A nanobody against xanthine phosphoribosyltransferase

A glutamate on a helix marks this site on xanthine phosphoribosyltransferase, a purine salvage enzyme, here from Oceanospirillales. Leucines and an isoleucine lie around it, and a strand runs alongside into a serine-bearing loop. All structures and binding outcomes here are computed predictions, untested by experiment.

The target sequence: MAEAADHQGSYHQEMHISWEEFHRDARALAEMLKDREWKGMLAITRGGLGPATVLSRELDITHVDTICITSYDHQDQGELQLLKSISLEDGGEGWLVVDDLVDTGKTIQLVKEILPQAHVAALYAKPKGEDMADTYLTRVDQKCWVFFPWEE

The starting nanobody: EVQLLESGGGLVQPGGSLRLSCAASGRTSSLLTMGWFRQAPGKGREFVATIFWKSGITYYGDSVKGRFTISRDNSKNTAYLQMNSLRAEDTAVYYCAAARVAPLFLEDEDGYDYWGQGTQVTVSS

Co-folded model of the target and the binder:
């Protein structure tokens, strides 16, 4: 991991993910999820779109939809804004919800309130939010900045 | 079935404050969100605010953000709308609304299953 200073002189670790590494990790996550059949998949946008692309193919899931949640209000960082929800029967049972990274778990808390029976998976999880994800591939340090290939 | 009962409307001067209440009764254990819409004379219903019942996460319409605060008391199955810095354009009938399943868009009145009868708020000199 590379270390870089921020605007305030603090140091943090950086994790830069290539497209090849992302593809490999997404396939590894799919292997963890092949133990059952899924009715459909939801991407938590935008971060979940990349993983959903790979997972839907690997798990042979053709019904793919989105739940659109931003983690930022221009005046209150960290405040959630639900731009588009989703209506599913049985609290989303049999549905796989996908995100790229679980930081604090606030987004997943809202998702689980809307879809209490859905299964939430992510590529990476930080300690503050890892208990909110039902499946994740790799734990990353809370202060690590993760840069996905579509962000470069 | 769920019934919603609003209270707290009335006449108030510009710059003043008012607090609305919405008590839910009946099969309330399945409610996901409760919130408020308003309808000014000759206009369609406008989204005001909503709150997710379990998490307490709130969402506001642009015209009221920063002036209105929605909250809830789960033990009383009641949502509250604190309206501060009231303006003439806030004059409307305020309707409590609730949903058991997430509306596709929180601002879409068609996504709410239950409605109160409305309470009049008038902001006038």
């Amino acid at each position: 991991m590379a270390e870089a200073a921020d605007h305030q002189g603090s140091y943090h670790q950086e994790m830069h993910i290539s497209w090849e590494e992302f593809h490999r990790d997404a396939r590894a996550l799919a292997e963890m999820l092949k133990d059952r059949e899924w009715k459909g998949m939801l991407a938590i946008t935008r971060g979940g779109l990349g993983p959903a692309t790979v997972l839907s193919r690997e798990l042979d899931i053709t019904h793919v939809d989105t739940i659109c949640i931003t983690s930022y209000d221009h005046q209150d960082q960290g405040e959630l804004q639900l731009l588009k929800s989703i209506s599913l029967e049985d609290g989303g049972e049999g549905w796989l919800v996908v995100d790229d990274l679980v930081d604090t778990g606030k987004t997943i808390q809202l998702v689980k309130e809307i879809l209490p029976q859905a299964h939430v998976a992510a590529l990476y999880a930080k300690p503050k939010g890892e208990d909110m994800a039902d499946t994740y591939l790799t734990r990353v340090d809370q202060k690590c900045w993760v840069f996905f290939p579509w962000e470069e | 079935e769920v019934q919603l009962l609003e209270s707290g409307g009335g006449l108030v001067q510009p710059g003043g404050s008012l607090r609305l209440s919405c008590a839910a009764s009946g099969r309330t254990s399945s409610l996901l969100t409760m919130g408020w819409f308003r309808q000014a004379p000759g206009k369609g219903r406008e989204f005001v605010a909503t709150i997710f019942w379990k998490s307490g996460i709130t969402y506001y319409g642009d015209s009221v953000k920063g002036r209105f605060t929605i909250s809830r008391d789960n033990s009383k199955n009641t949502a509250y709308l604190q309206m501060n810095s009231l303006r003439a354009e806030d004059t409307a009938v305020y309707y409590c609304a609730a949903a058991r399943v997430a509306p596709l868009f929180l601002e879409d009145e068609d996504g709410y299953d239950y409605w109160g009868q409305g309470t009049q708020v008038t902001v006038s000199s």

Numbering is sequential along each chain, with no antibody scheme applied. The glutamate is the target's E113, which hydrogen-bonds to the backbone of binder residues W53, K54 and S55 in CDR2. The nanobody's CDR3 lies along target residues L82 to S87. Each step mutates the parent sequence, meaning the best design so far, and is judged against it.

What happens with Y59N in CDR2 and F105W in CDR3? Predicted affinity decreases. Y59 rests on the target's Q81, and F105 on its L83 and K84. With one ring removed and the other enlarged, no reliable binding pose emerges, and either mutation could be responsible.

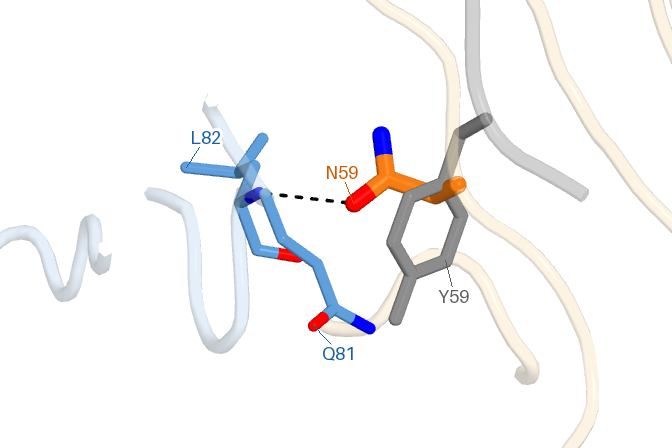
Y59N near Q81 and L82, with the old side chain gray, the new one orange and target residues blue. In every panel, a dashed line is a polar contact in that particular model; the text goes by what most predictions agree on, which may be fewer bonds.

And with Y59E and F105Y at the same positions? Predicted affinity increases, and both enter the parent sequence. E59 keeps Q81, reaches the target's L82 and hydrogen-bonds to its backbone, while Y105 keeps K84 but leaves L83. The new bond is a plausible benefit, though the pair shares the credit.

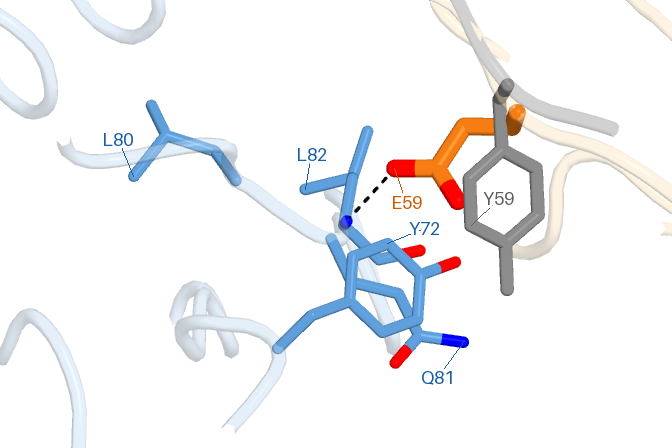
Y59E with target residues Y72, L80, Q81 and L82.

How does the nanobody take L32Y in CDR1 with F52K in CDR2? Predicted affinity decreases sharply, and the model cannot place the binder with confidence. In the parent, L32 touches E113, and F52 sits among the target's L82, L110, E113 and I114. Burying a charge in that largely hydrophobic patch is probably costly, although the bulkier Y32 may contribute.

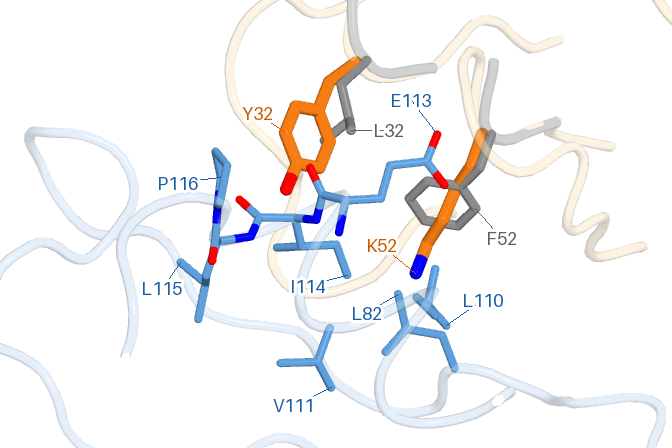
F52K and L32Y, laid onto the earlier design's pose, near target residues L82, L110, E113 and I114.

What about L104R and L106F, both in CDR3? A large decrease in predicted affinity follows, with no dependable pose. L104 lies against the target's K84 and pairs backbones with S85, while L106 touches L82. Arginine beside lysine could be repelled, or phenylalanine could crowd the strand.

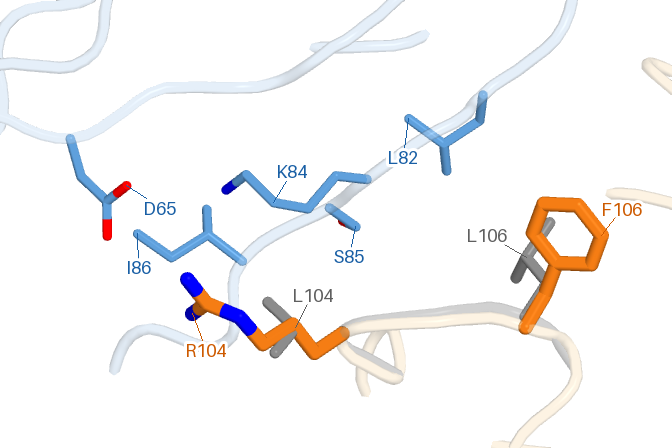
L104R and L106F near target residues L82, K84 and S85.

What do W53N in CDR2 and V101Q in CDR3 do? Predicted affinity is essentially unchanged, so the parent stays. N53 keeps the hydrogen bond to E113, which uses backbone and evidently needs no tryptophan. Q101 only grazes the target's S87 and L88, where valine sat against S87, and the binder's S55 picks up Q109.

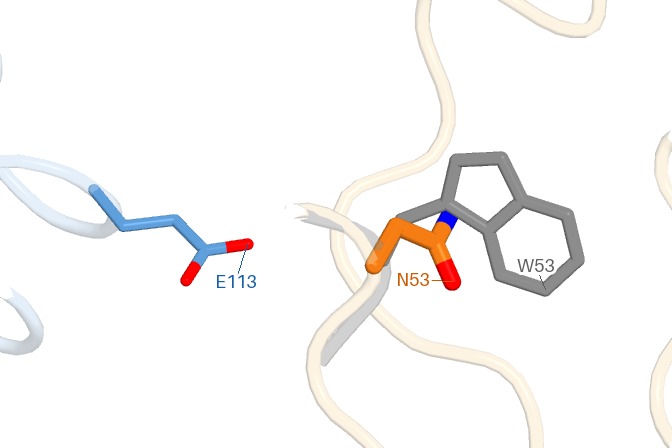
W53N beside the target's E113.

Now take I57R in CDR2 with V101H: which way does it go? Predicted affinity decreases steeply, and the pose becomes uncertain. I57 covers the target's L110, a poor partner for a charged group. Since position 101 accepted glutamine, arginine is the likelier culprit, but histidine is not cleared.

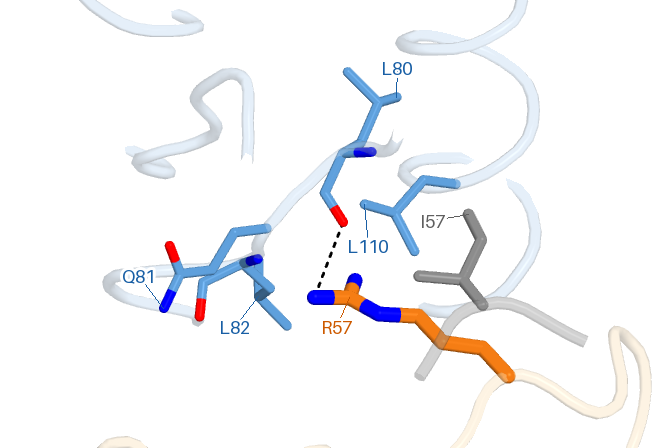
I57R with target residues L80, Q81, L82 and L110.

What does L106N do alone? It decreases predicted affinity. Leucine rests on the target's L82, whereas the smaller, polar asparagine hardly reaches it. Lost hydrophobic character or a change in the loop's shape could be the cause.

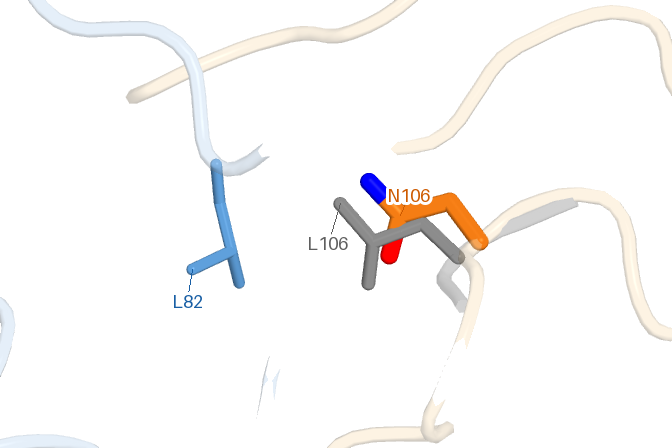
L106N beside the target's L82.

Does swapping one isomer for another, I57L, matter? Predicted affinity holds steady, and the mutation is left behind. Leucine keeps the target's L110 and adds L80, while the binder's A102 loses I114. Either aliphatic side chain seems to suit this surface.

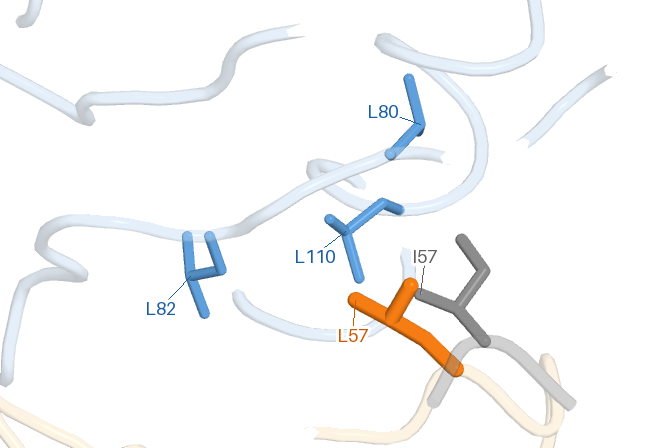
I57L with target residues L80, L82 and L110.

And the reverse swap, L106I? Again predicted affinity barely moves, and the parent stays. Yet isoleucine has no lasting contact with the target, so touching L82 from here appears dispensable. Asparagine's cost may therefore lie in its polarity or its effect on CDR3.

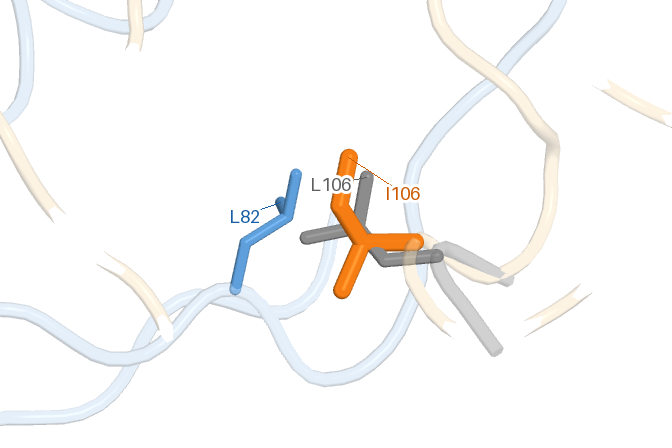
L106I beside the target's L82.

Where do E59Q and the CDR3 mutation P103T lead? To a decrease in predicted affinity. Q59 keeps Q81 and the hydrogen bond to the target's L82 backbone, but no longer leans on L82. T103 brushes S85 and I86, much as proline brushed S85. Looser packing or a floppier loop could each explain the loss.

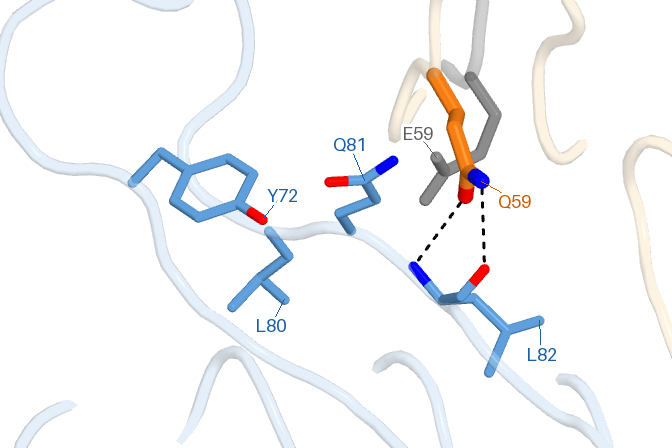
E59Q with target residues Y72, L80, Q81 and L82.

What comes of W53Y with Y105Q? Predicted affinity decreases greatly, leaving no trustworthy pose. Position 53 binds E113 through its backbone and has already accepted asparagine. Suspicion thus falls on Y105Q, which removes the ring lying against the target's K84, though it is not tested alone.

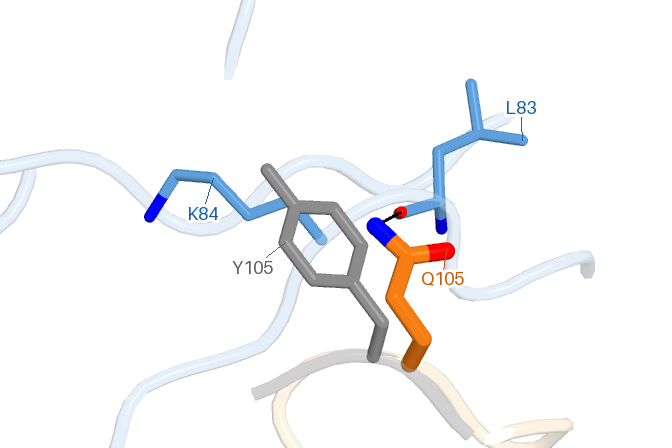
Y105Q near target residues L83 and K84.

How does F52H fare by itself? The decrease in predicted affinity is large, and no convincing pose is found. Histidine is still a ring, but smaller and more polar. This single mutation suggests that the target's L82, L110 and I114 need a fully nonpolar partner.

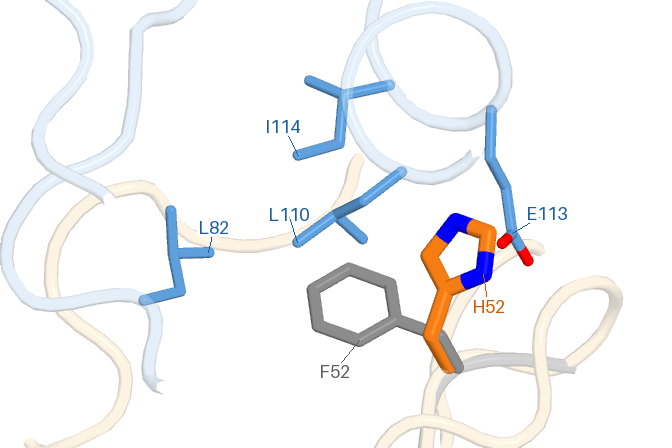
F52H, laid onto the earlier design's pose, among target residues L82, L110, E113 and I114.

What is the effect of L104T? Predicted affinity increases, and T104 joins the parent sequence. Like leucine, threonine lies against the target's K84 and pairs backbones with S85, so the contacts do not explain the gain. Perhaps its branched shape favors an extended backbone, or its hydroxyl suits these polar neighbors.

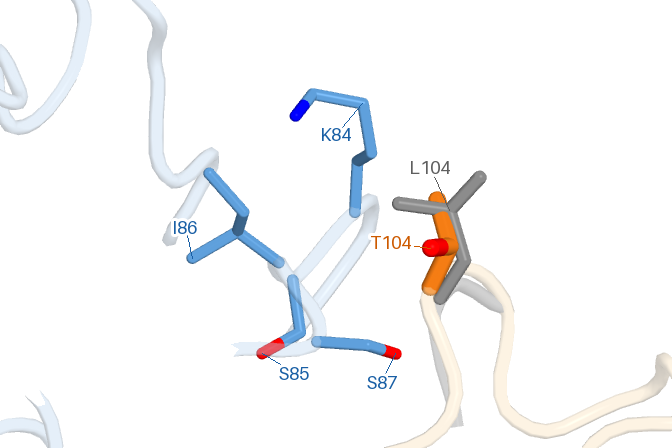
L104T with target residues K84, S85, I86 and S87.

What should we expect from L32M with F52Y? Predicted affinity decreases heavily, with no settled pose. The parent's L32 touches the target's E113 and I114, and methionine might disturb that fit. But tyrosine brings a hydroxyl to the hydrophobic patch around F52, in keeping with the other polar replacements there.

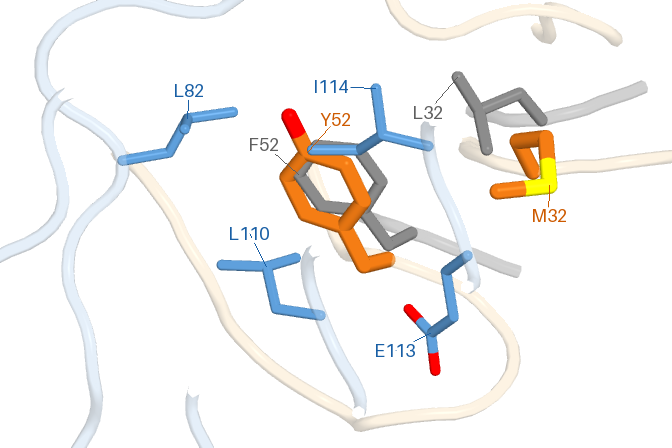
F52Y and L32M near target residues L82, L110, E113 and I114.

How do E59F and V101I turn out? Predicted affinity increases, and both are carried forward. F59 gives up glutamate's hydrogen bond but spreads across the target's L80, Q81, L82 and L110. I101 keeps S87 and adds E89. Elsewhere, the binder's T104 gains a hydrogen bond to S87, and its I57 loses a contact with L80. Covering the leucines probably helps, though neither mutation is isolated.

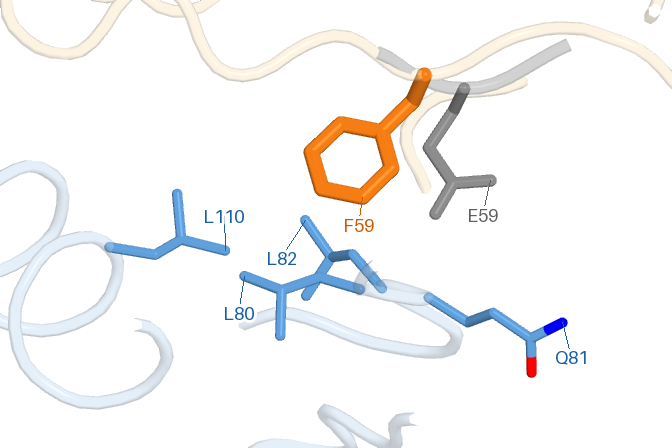
E59F with target residues L80, Q81, L82 and L110.

What does L106P bring? A steep decrease in predicted affinity. Proline still touches the target's L82, but F59 loses L110 and T104 loses its new bond to S87. Proline constrains the backbone, so it may reshape CDR3 and shift the whole binder.

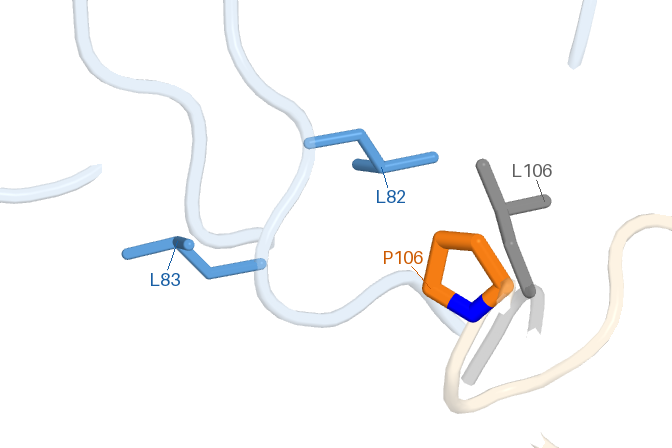
L106P beside target residues L82 and L83.

And what does one added hydroxyl, F59Y, do? Predicted affinity decreases sharply. Of phenylalanine's partners, tyrosine retains only the target's Q81. The binder's A102 also loses I114, and T104 loses the same bond to S87. The hydroxyl apparently keeps the ring from settling among the leucines. Glutamate, though polar, may have managed here by reaching the L82 backbone.

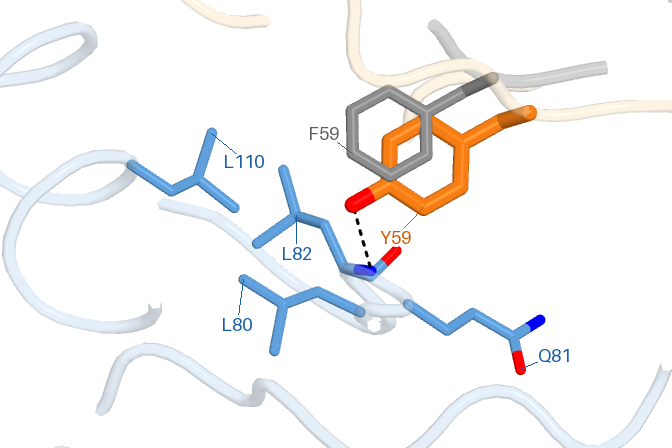
F59Y with target residues L80, Q81, L82 and L110.

The best design overall is the one made by E59F and V101I. It differs from the start by Y59F, V101I, L104T and F105Y, and its predicted affinity is far higher. Its confidently modelled interface also includes a salt bridge from framework residue K65 to the target's E79.

Its sequence: EVQLLESGGGLVQPGGSLRLSCAASGRTSSLLTMGWFRQAPGKGREFVATIFWKSGITFYGDSVKGRFTISRDNSKNTAYLQMNSLRAEDTAVYYCAAARIAPTYLEDEDGYDYWGQGTQVTVSS

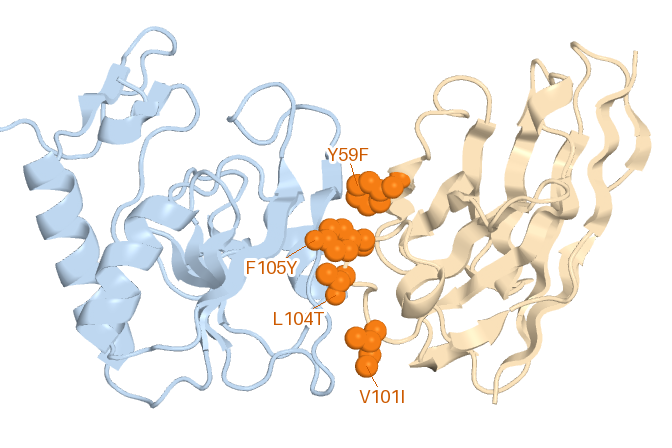
The final complex, with the target pale blue, the binder pale orange and side chains that differ from the start as orange spheres.

So what does this target want? The predictions favor nonpolar cover for its L80, L82, L110 and I114, supplied by phenylalanines at binder positions 52 and 59 and isoleucine or leucine at 57. They keep the backbone of binder residues 53 to 55 bonded to E113, with L32 alongside and some freedom in the side chain at 53. In CDR3 they favor threonine at 104, paired with the target's S85 and bonded to S87, and leucine or isoleucine at 106. With less certainty, they favor isoleucine at 101 and tyrosine at 105, against the target's K84.

They disfavor histidine at 52, tyrosine in place of F59, and asparagine or proline at 106. Paired mutations also caution against lysine or tyrosine at 52, arginine at 57 or 104, and losing the ring at 105.